Swapping residues in a nanobody against an ABM domain protein

The target is an ABM domain-containing protein from Bacillota: MVTIAVRYRLKPGKREELLKFVMDNVVNTRKEKGNISYDQYPSMENEQDMFVFECWETEDDVNRHNSAPHFLEFAMKRKPMLESYTSTRYESKVIRTHHGMPSWQDQDPNDTTFADLNLDKK

The starting nanobody, numbered sequentially like the target: EVQLVESGGGLVQTGGSLRLSCTASGSISRFLGMGWYRQVPGTQYELVAGILNSGTTVYEDSVKGRFTISRDNAKNTLYLQMNSLKPEDTGMYYCAGLSRRGDDFSWGQGTQVTVSS

Backbone model:
Amino acid sequence: MVTIAVRYRLKPGKREELLKFVMDNVVNTRKEKGNISYDQYPSMENEQDMFVFECWETEDDVNRHNSAPHFLEFAMKRKPMLESYTSTRYESKVIRTHHGMPSWQDQDPNDTTFADLNLDKK
Amino acid sequence: EVQLVESGGGLVQTGGSLRLSCTASGSISRFLGMGWYRQVPGTQYELVAGILNSGTTVYEDSVKGRFTISRDNAKNTLYLQMNSLKPEDTGMYYCAGLSRRGDDFSWGQGTQVTVSS
């Protein structure tokens, strides 16, 4: 599994304009073969900062995505708006996924998902 | 590194036409997409027209129906045919090529287009 964290900063005043076309890329990326997830978030702390979290089955799937028309169009439109861009790629493995409420404090008493955690170990 | 050189800019009257060329020092088939960006005086630069390796084209709304982007892989050249030019089309026009994921752009030095009223 390949995980990608993208952090980019927009020029001042550009976020509203970028948000008009960001979702076309997000929605179409989620339809691609080998995409596990693709989420793009505006920062709560700074109107210029954006974060993208991506999970893919293989590196070949990411390479195919990098040539996809919806991604290329988004990248070419975004380029004049960018001040900085950082992409970090991880080879990744899921250790655990928890669904529902936050675990140890808000655990549903009928949910046994955490029965095997051995919470007394230390 | 592939170098990009623009030509074909100049002074033209309103309603006139120009054809911009962008010649690469190497094969343009290595670019995932190519495009023309412009900086209109007093503004930041923007995408005018793009062409992807799939052949798909993208245009800024203000130039749709007036401008046509094309490429000739055998000549390693990107073109922008600009028809029905308006004073608001005045600016510096840059050729760019995207070689990989979203932030690896090659740029030309630009060519000036001036449209007089």
């Amino acid at each position: 599994m390949v995980t990608i964290a993208v952090r980019y900063r927009l020029k001042p005043g550009k976020r509203e304009e970028l948000l008009k076309f960001v979702m076309d890329n997000v929605v179409n990326t989620r339809k691609e073969k080998g995409n596990i997830s693709y989420d793009q978030y505006p920062s709560m702390e700074n109107e210029q900062d954006m974060f993208v979290f991506e999970c893919w089955e293989t590196e070949d799937d990411v390479n195919r995505h990098n040539s996809a028309p919806h991604f290329l169009e988004f990248a070419m439109k975004r380029k004049p708006m960018l001040e900085s861009y950082t992409s970090t790629r991880y080879e990744s493995k899921v250790i655990r996924t928890h669904h529902g409420m936050p675990s140890w404090q808000d655990q549903d008493p009928n949910d046994t998902t955490f029965a095997d955690l051995n919470l007394d170990k230390k | 590194e592939v170098q990009l050189v623009e030509s074909g800019g100049g002074l033209v009257q309103t309603g006139g036409s120009l054809r911009l060329s962008c010649t690469a020092s190497g094969s343009i088939s290595r670019f995932l997409g190519m495009g023309w960006y412009r900086q209109v005086p007093g503004t930041q630069y923007e995408l005018v027209a793009g062409i992807l390796n799939s052949g798909t084209t993208v245009y800024e709304d203000s130039v749709k129906g007036r401008f046509t982007i094309s490429r000739d892989n055998a000549k390693n050249t990107l073109y922008l045919q600009m028809n029905s030019l308006k004073p608001e089309d005045t600016g510096m026009y840059y050729c760019a090529g995207l070689s990989r994921r979203g932030d690896d752009f090659s740029w030309g030095q630009g060519t000036q287009v001036t449209v007089s009223s």

All structures and binding effects here are computed predictions, with nothing measured in a laboratory.

Does Gly102Asn make the starting nanobody stickier to the target?

Prediction: No, less sticky. Gly102, in the binder's CDR3 loop, only grazes target Ala75, and asparagine finds no lasting contact. It may cost the loop flexibility while offering nothing in return. The starting design remains the baseline, the best so far.

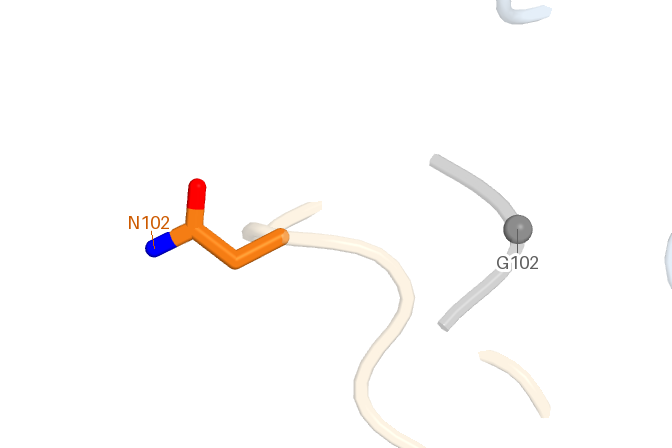
Gly102Asn, with the old binder laid onto the new pose and no target residue near enough to draw; close-ups show old side chains gray, new ones orange and target residues blue. Each close-up shows one of several predicted models, with close polar atoms joined by dashes; the text goes by what most predictions agree on, which may be fewer bonds.

I only have budget for variants that improve binding. Does Val58Leu qualify?

Prediction: It qualifies; binding goes up. Both side chains at this CDR2 position rest against Glu73 on a target helix. With the partner unchanged, the longer leucine may simply cover the glutamate's carbon stem better. Leu58 joins the baseline.

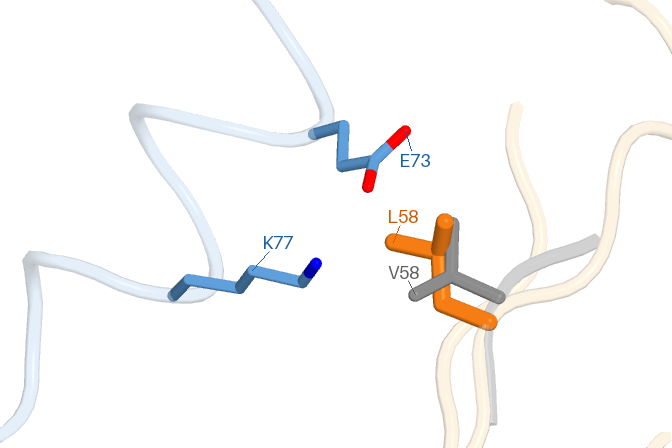
Val58Leu beside target Glu73 and Lys77.

What do Leu98Phe and Phe105Tyr together do to the interaction?

Prediction: They loosen it greatly. In the baseline's CDR3, Leu98 brushes target Leu72, Ala75 and Met76, while Phe105 lies against target Lys79. The variant cannot be placed reliably on the target. Added bulk may crowd the helix, but neither swap can be blamed alone, and both are dropped.

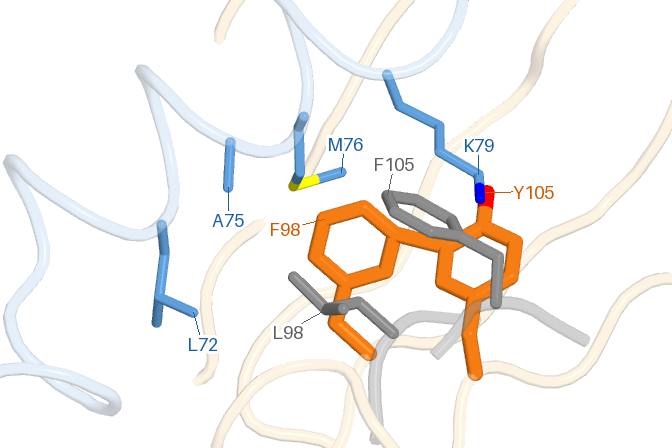
Leu98Phe and Phe105Tyr with target Leu72, Ala75, Met76 and Lys79.

Does Leu58Met leave binding intact?

Prediction: Yes, essentially untouched. The flexible methionine keeps the contact with target Glu73 and also reaches Met76 and Lys77. Touching more residues brings no clear benefit here, so the baseline keeps leucine.

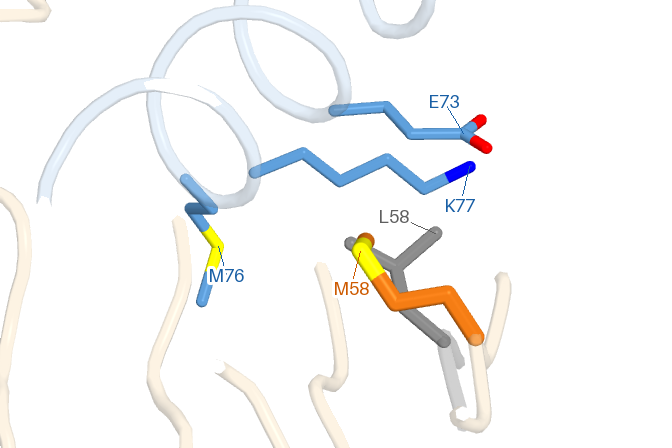
Leu58Met among target Glu73, Met76 and Lys77.

Could Leu32Val weaken the interaction with the target?

Prediction: Yes, it likely weakens it a great deal. This CDR1 residue meets target Leu72 before and after, so the contacts do not explain the loss. Perhaps the shorter valine fits that hydrophobic neighbor less snugly. Leu32 stays.

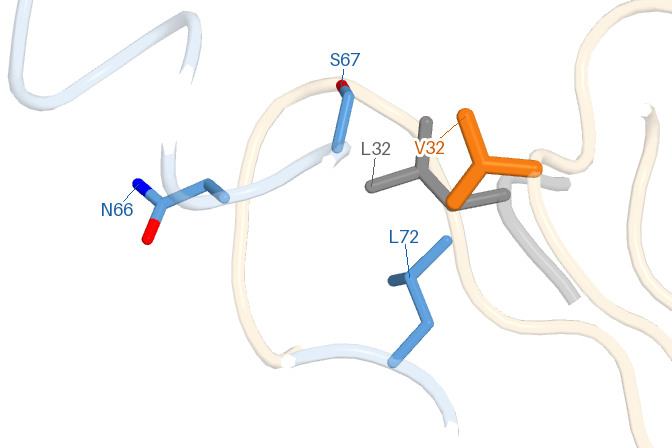
Leu32Val near target Asn66, Ser67 and Leu72.

Do Gly102Leu and Phe105Tyr make the binder stickier?

Prediction: No, less sticky. Where glycine skims target Tyr85, Leu102 leans on target Asn66 and Phe71. Tyr105 still meets target Lys79 and adds a hydrogen bond to the backbone of Ala75. These gains leave the decline unexplained, and the pair is discarded.

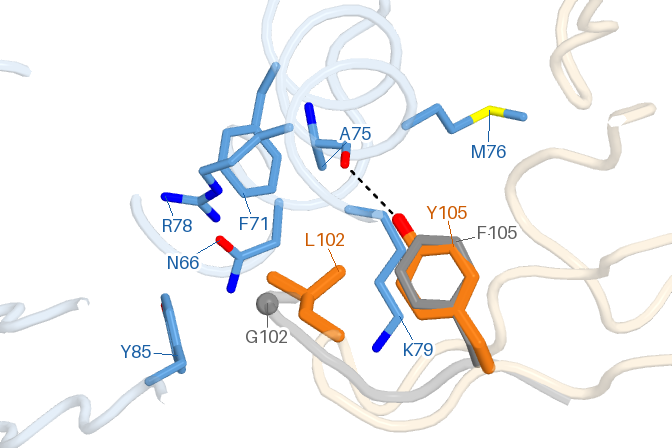
Gly102Leu and Phe105Tyr with target Asn66, Phe71, Ala75, Met76, Arg78, Lys79 and Tyr85.

If only improvements are worth making, does Leu58Ile qualify?

Prediction: It doesn't; binding is flat. Isoleucine sits against target Glu73 as leucine does. Leucine, methionine and isoleucine all fare alike, which suggests that this spot favors a nonpolar side chain somewhat larger than valine, whatever its branching. Leu58 remains.

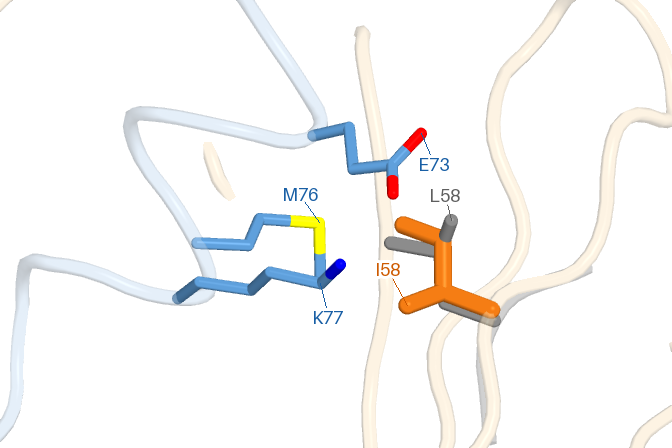
Leu58Ile beside target Glu73, Met76 and Lys77.

What do Gly33Tyr and Gly50Ala do to the interaction?

Prediction: They loosen it severely. The binder's Gly33 in CDR1 and Gly50 in CDR2 each lightly touch target Met76, and with both replaced no credible complex emerges. The glycines may leave room for the methionine, though this round cannot say which swap does the harm. Neither is kept.

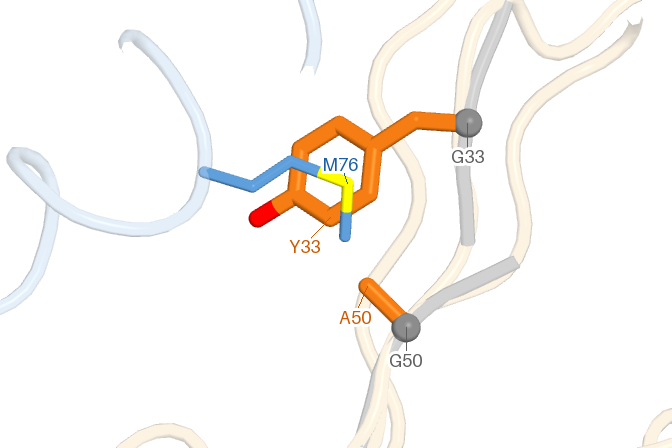
Gly33Tyr and Gly50Ala laid onto the earlier design's pose, next to target Met76.

Does Gly50Gln leave binding intact?

Prediction: No, it badly impairs binding. The faint contact between Gly50 and target Met76 gives way to a variant with no dependable pose. A long polar side chain probably lacks space so close to the methionine. Gly50 stays.

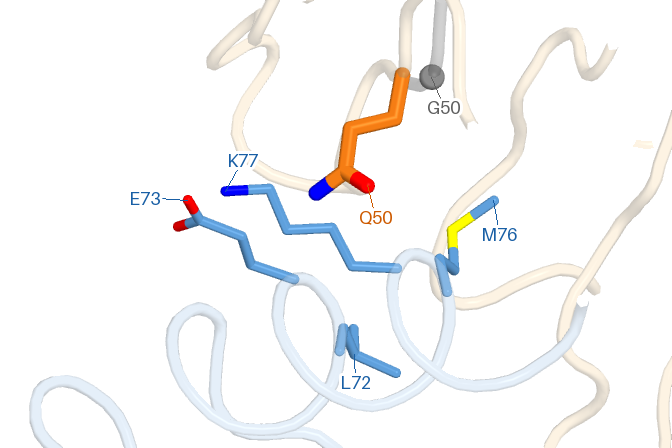
Gly50Gln with target Leu72, Glu73, Met76 and Lys77.

Could Gly33Ala weaken the interaction?

Prediction: Unlikely; it should strengthen it. Alanine turns a glancing touch on target Met76 into real packing. Its methyl group seems to fill a small hydrophobic gap that tyrosine may have overfilled. The baseline now carries Ala33 and Leu58.

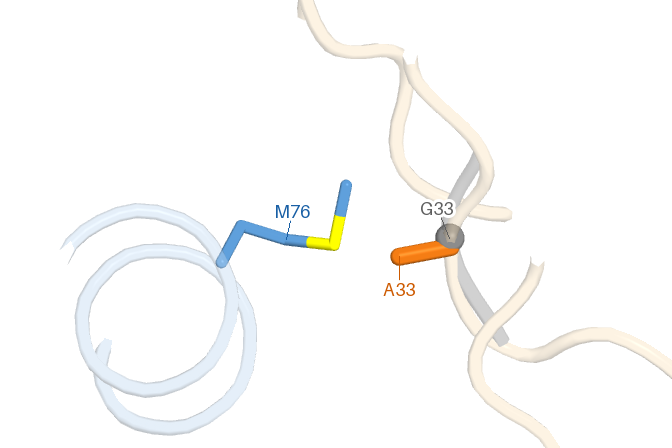
Gly33Ala beside target Met76.

Do Arg101Lys and Asp103Ser make the binder stickier?

Prediction: No, far less sticky. In the baseline's CDR3, Arg101 forms a salt bridge with target Glu54, hydrogen-bonds to Asn66 and rests on Asn66 and Phe71. Binder Asp103 pairs with target Lys79. Neither replacement holds a contact, the pose shifts, and binder Leu52 leaves target Leu72. Lysine keeps the charge but lacks arginine's flat bonding group, while serine has no charge, so either could matter. Both are dropped.

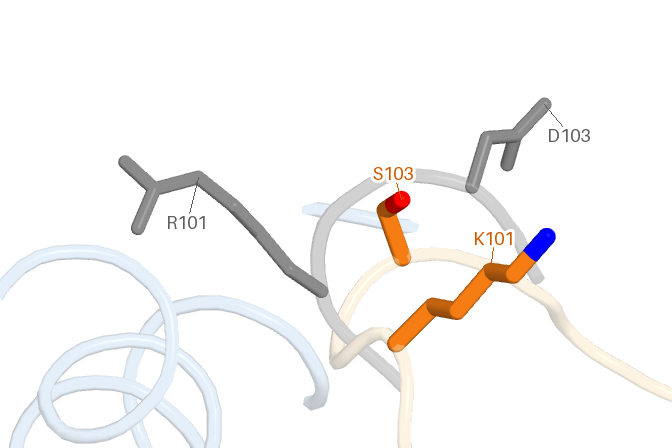
Arg101Lys and Asp103Ser, with the old binder laid onto the new pose and no target residue within drawing range.

On a budget for improvements only, does Leu52Phe with Arg101Leu qualify?

Prediction: It doesn't; binding goes down sharply. In CDR2, Phe52 retains leucine's contacts with target Pro69 and Leu72 and adds Glu73, but Leu101 keeps none of arginine's. Target Lys79 also loses its salt bridge to binder Asp103 and its backbone hydrogen bond to framework Tyr45. The missing polar links may contribute, though the swaps cannot be separated. The baseline stands.

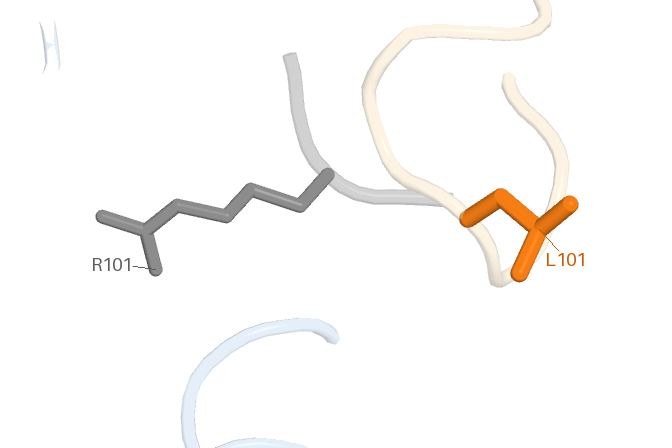
Arg101Leu, with the old binder laid onto the new pose and no target residue close enough to show.

What does Phe105Tyr alone do to the interaction?

Prediction: It loosens it drastically. Phe105 lies against target Met76 and Lys79, whereas the tyrosine variant has no trustworthy pose. The added hydroxyl may fit poorly in this largely nonpolar spot. Tyrosine did find a hydrogen bond alongside Leu102, but that variant also fell behind. Phe105 stays.

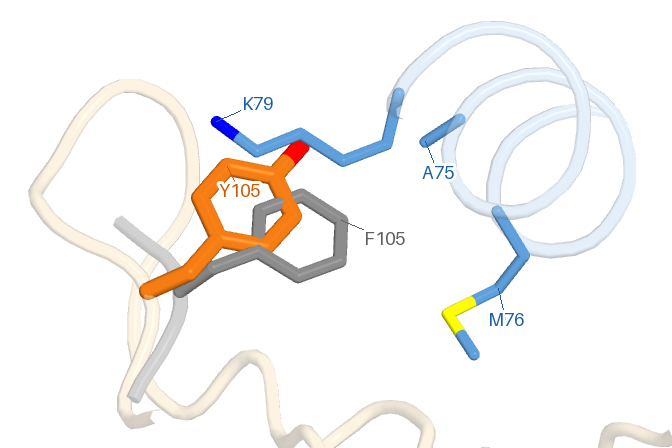
Phe105Tyr laid onto the earlier design's pose, with target Ala75, Met76 and Lys79.

Do Leu58Tyr and Arg101Phe leave binding intact?

Prediction: No, they impair it heavily. Rings replace the leucine on target Glu73 and the arginine that engages target Glu54, Asn66 and Phe71, and the binder's placement becomes uncertain. Bulk at either site or the lost charge could be responsible. Neither swap is carried forward.

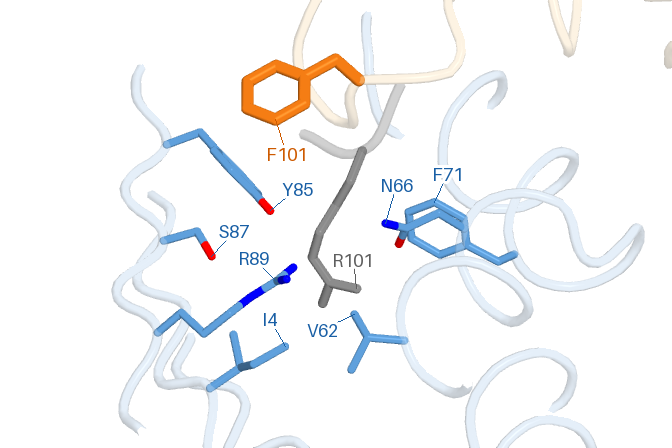
Arg101Phe laid onto the earlier design's pose, with target Ile4, Val62, Asn66, Phe71, Tyr85, Ser87 and Arg89.

Could Leu32Phe with Gly102Pro weaken the interaction?

Prediction: Yes, it likely weakens it greatly. Binder Leu32 nestles against target Ser67 and Leu72, and Gly102 grazes target Phe71 and Tyr85, but the variant yields no convincing complex. The ring may be too large at position 32, or proline may bend CDR3 unfavorably. The baseline is unchanged.

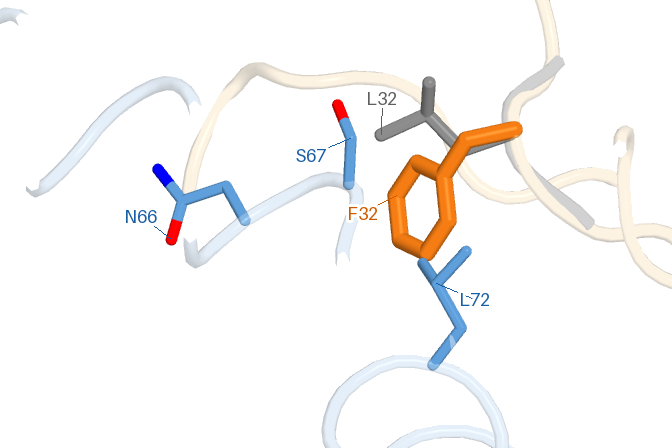
Leu32Phe laid onto the earlier design's pose, with target Asn66, Ser67 and Leu72.

Do Ser54Asn and Gly102Pro make the binder stickier?

Prediction: Yes, stickier. In CDR2, Ser54 has no lasting contact and Asn54 just brushes target Pro69. Pro102 settles against target Asn66, Phe71 and Tyr85, where its ring may suit the aromatic surface and stiffen the loop. The gain comes although binder Arg101 loses its salt bridge to target Glu54 and hydrogen bond to Asn66, and binder Gln44 loses a hydrogen bond to target Lys14. Neither swap can claim sole credit, but proline is evidently tolerated, casting suspicion on Phe32 in the previous round. Both join the baseline.

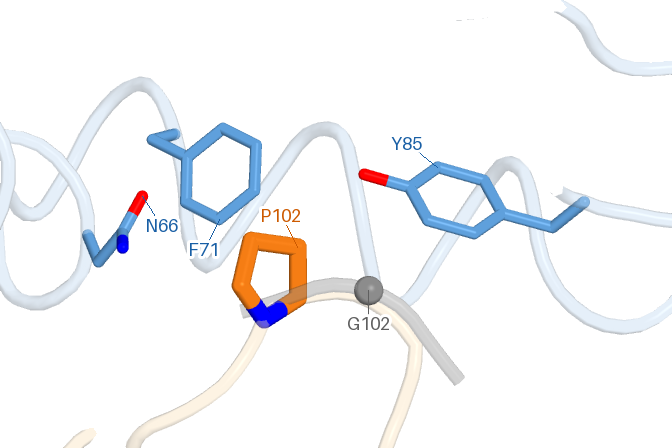
Gly102Pro with target Asn66, Phe71 and Tyr85.

The best design overall carries Gly33Ala, Ser54Asn, Val58Leu and Gly102Pro, and is predicted to bind far better than the start, with a confidently modelled interface: EVQLVESGGGLVQTGGSLRLSCTASGSISRFLAMGWYRQVPGTQYELVAGILNNGTTLYEDSVKGRFTISRDNAKNTLYLQMNSLKPEDTGMYYCAGLSRRPDDFSWGQGTQVTVSS

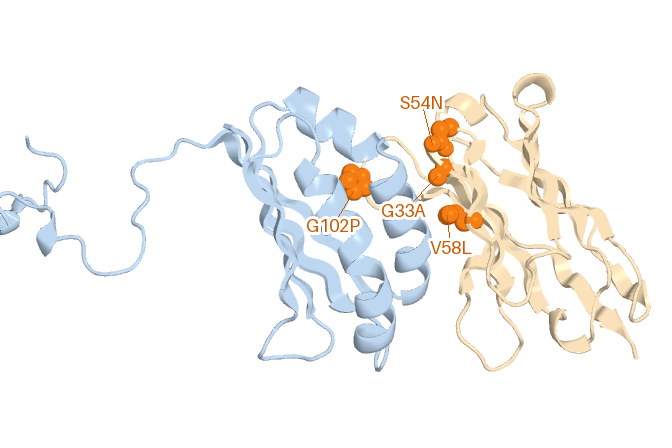
The whole final complex, target pale blue and binder pale orange, with side chains that differ from the start as orange spheres.

What does this target want from a binder?

The predictions favor close, mostly nonpolar cover of its helical surface from Asn66 to Pro80. Target Met76 is central, surrounded by binder Ala33, Tyr37, Leu47 and Phe105, with glycine best left at position 50. Leucines at binder positions 32 and 52 cover target Leu72, and leucine, isoleucine or methionine at 58 suits target Glu73. Binder Pro102, favored together with Asn54, extends the cover to target Phe71 and Tyr85.

The favored polar links come from framework Tyr37 and Tyr45, which bond to the backbone of target Met76 and Lys79, and from the negatively charged Asp103, which pairs with Lys79 while Phe105 and Trp107 pack against that lysine.

The predictions argue against binder Val32, Gln50, Asn102 and Tyr105. They also urge caution over adding aromatic rings or replacing Arg101, though those swaps come only in pairs and the final design manages without that arginine's salt bridge. Small additions that fit tend to fare better than bulk, and extra contacts alone do not ensure better predicted binding.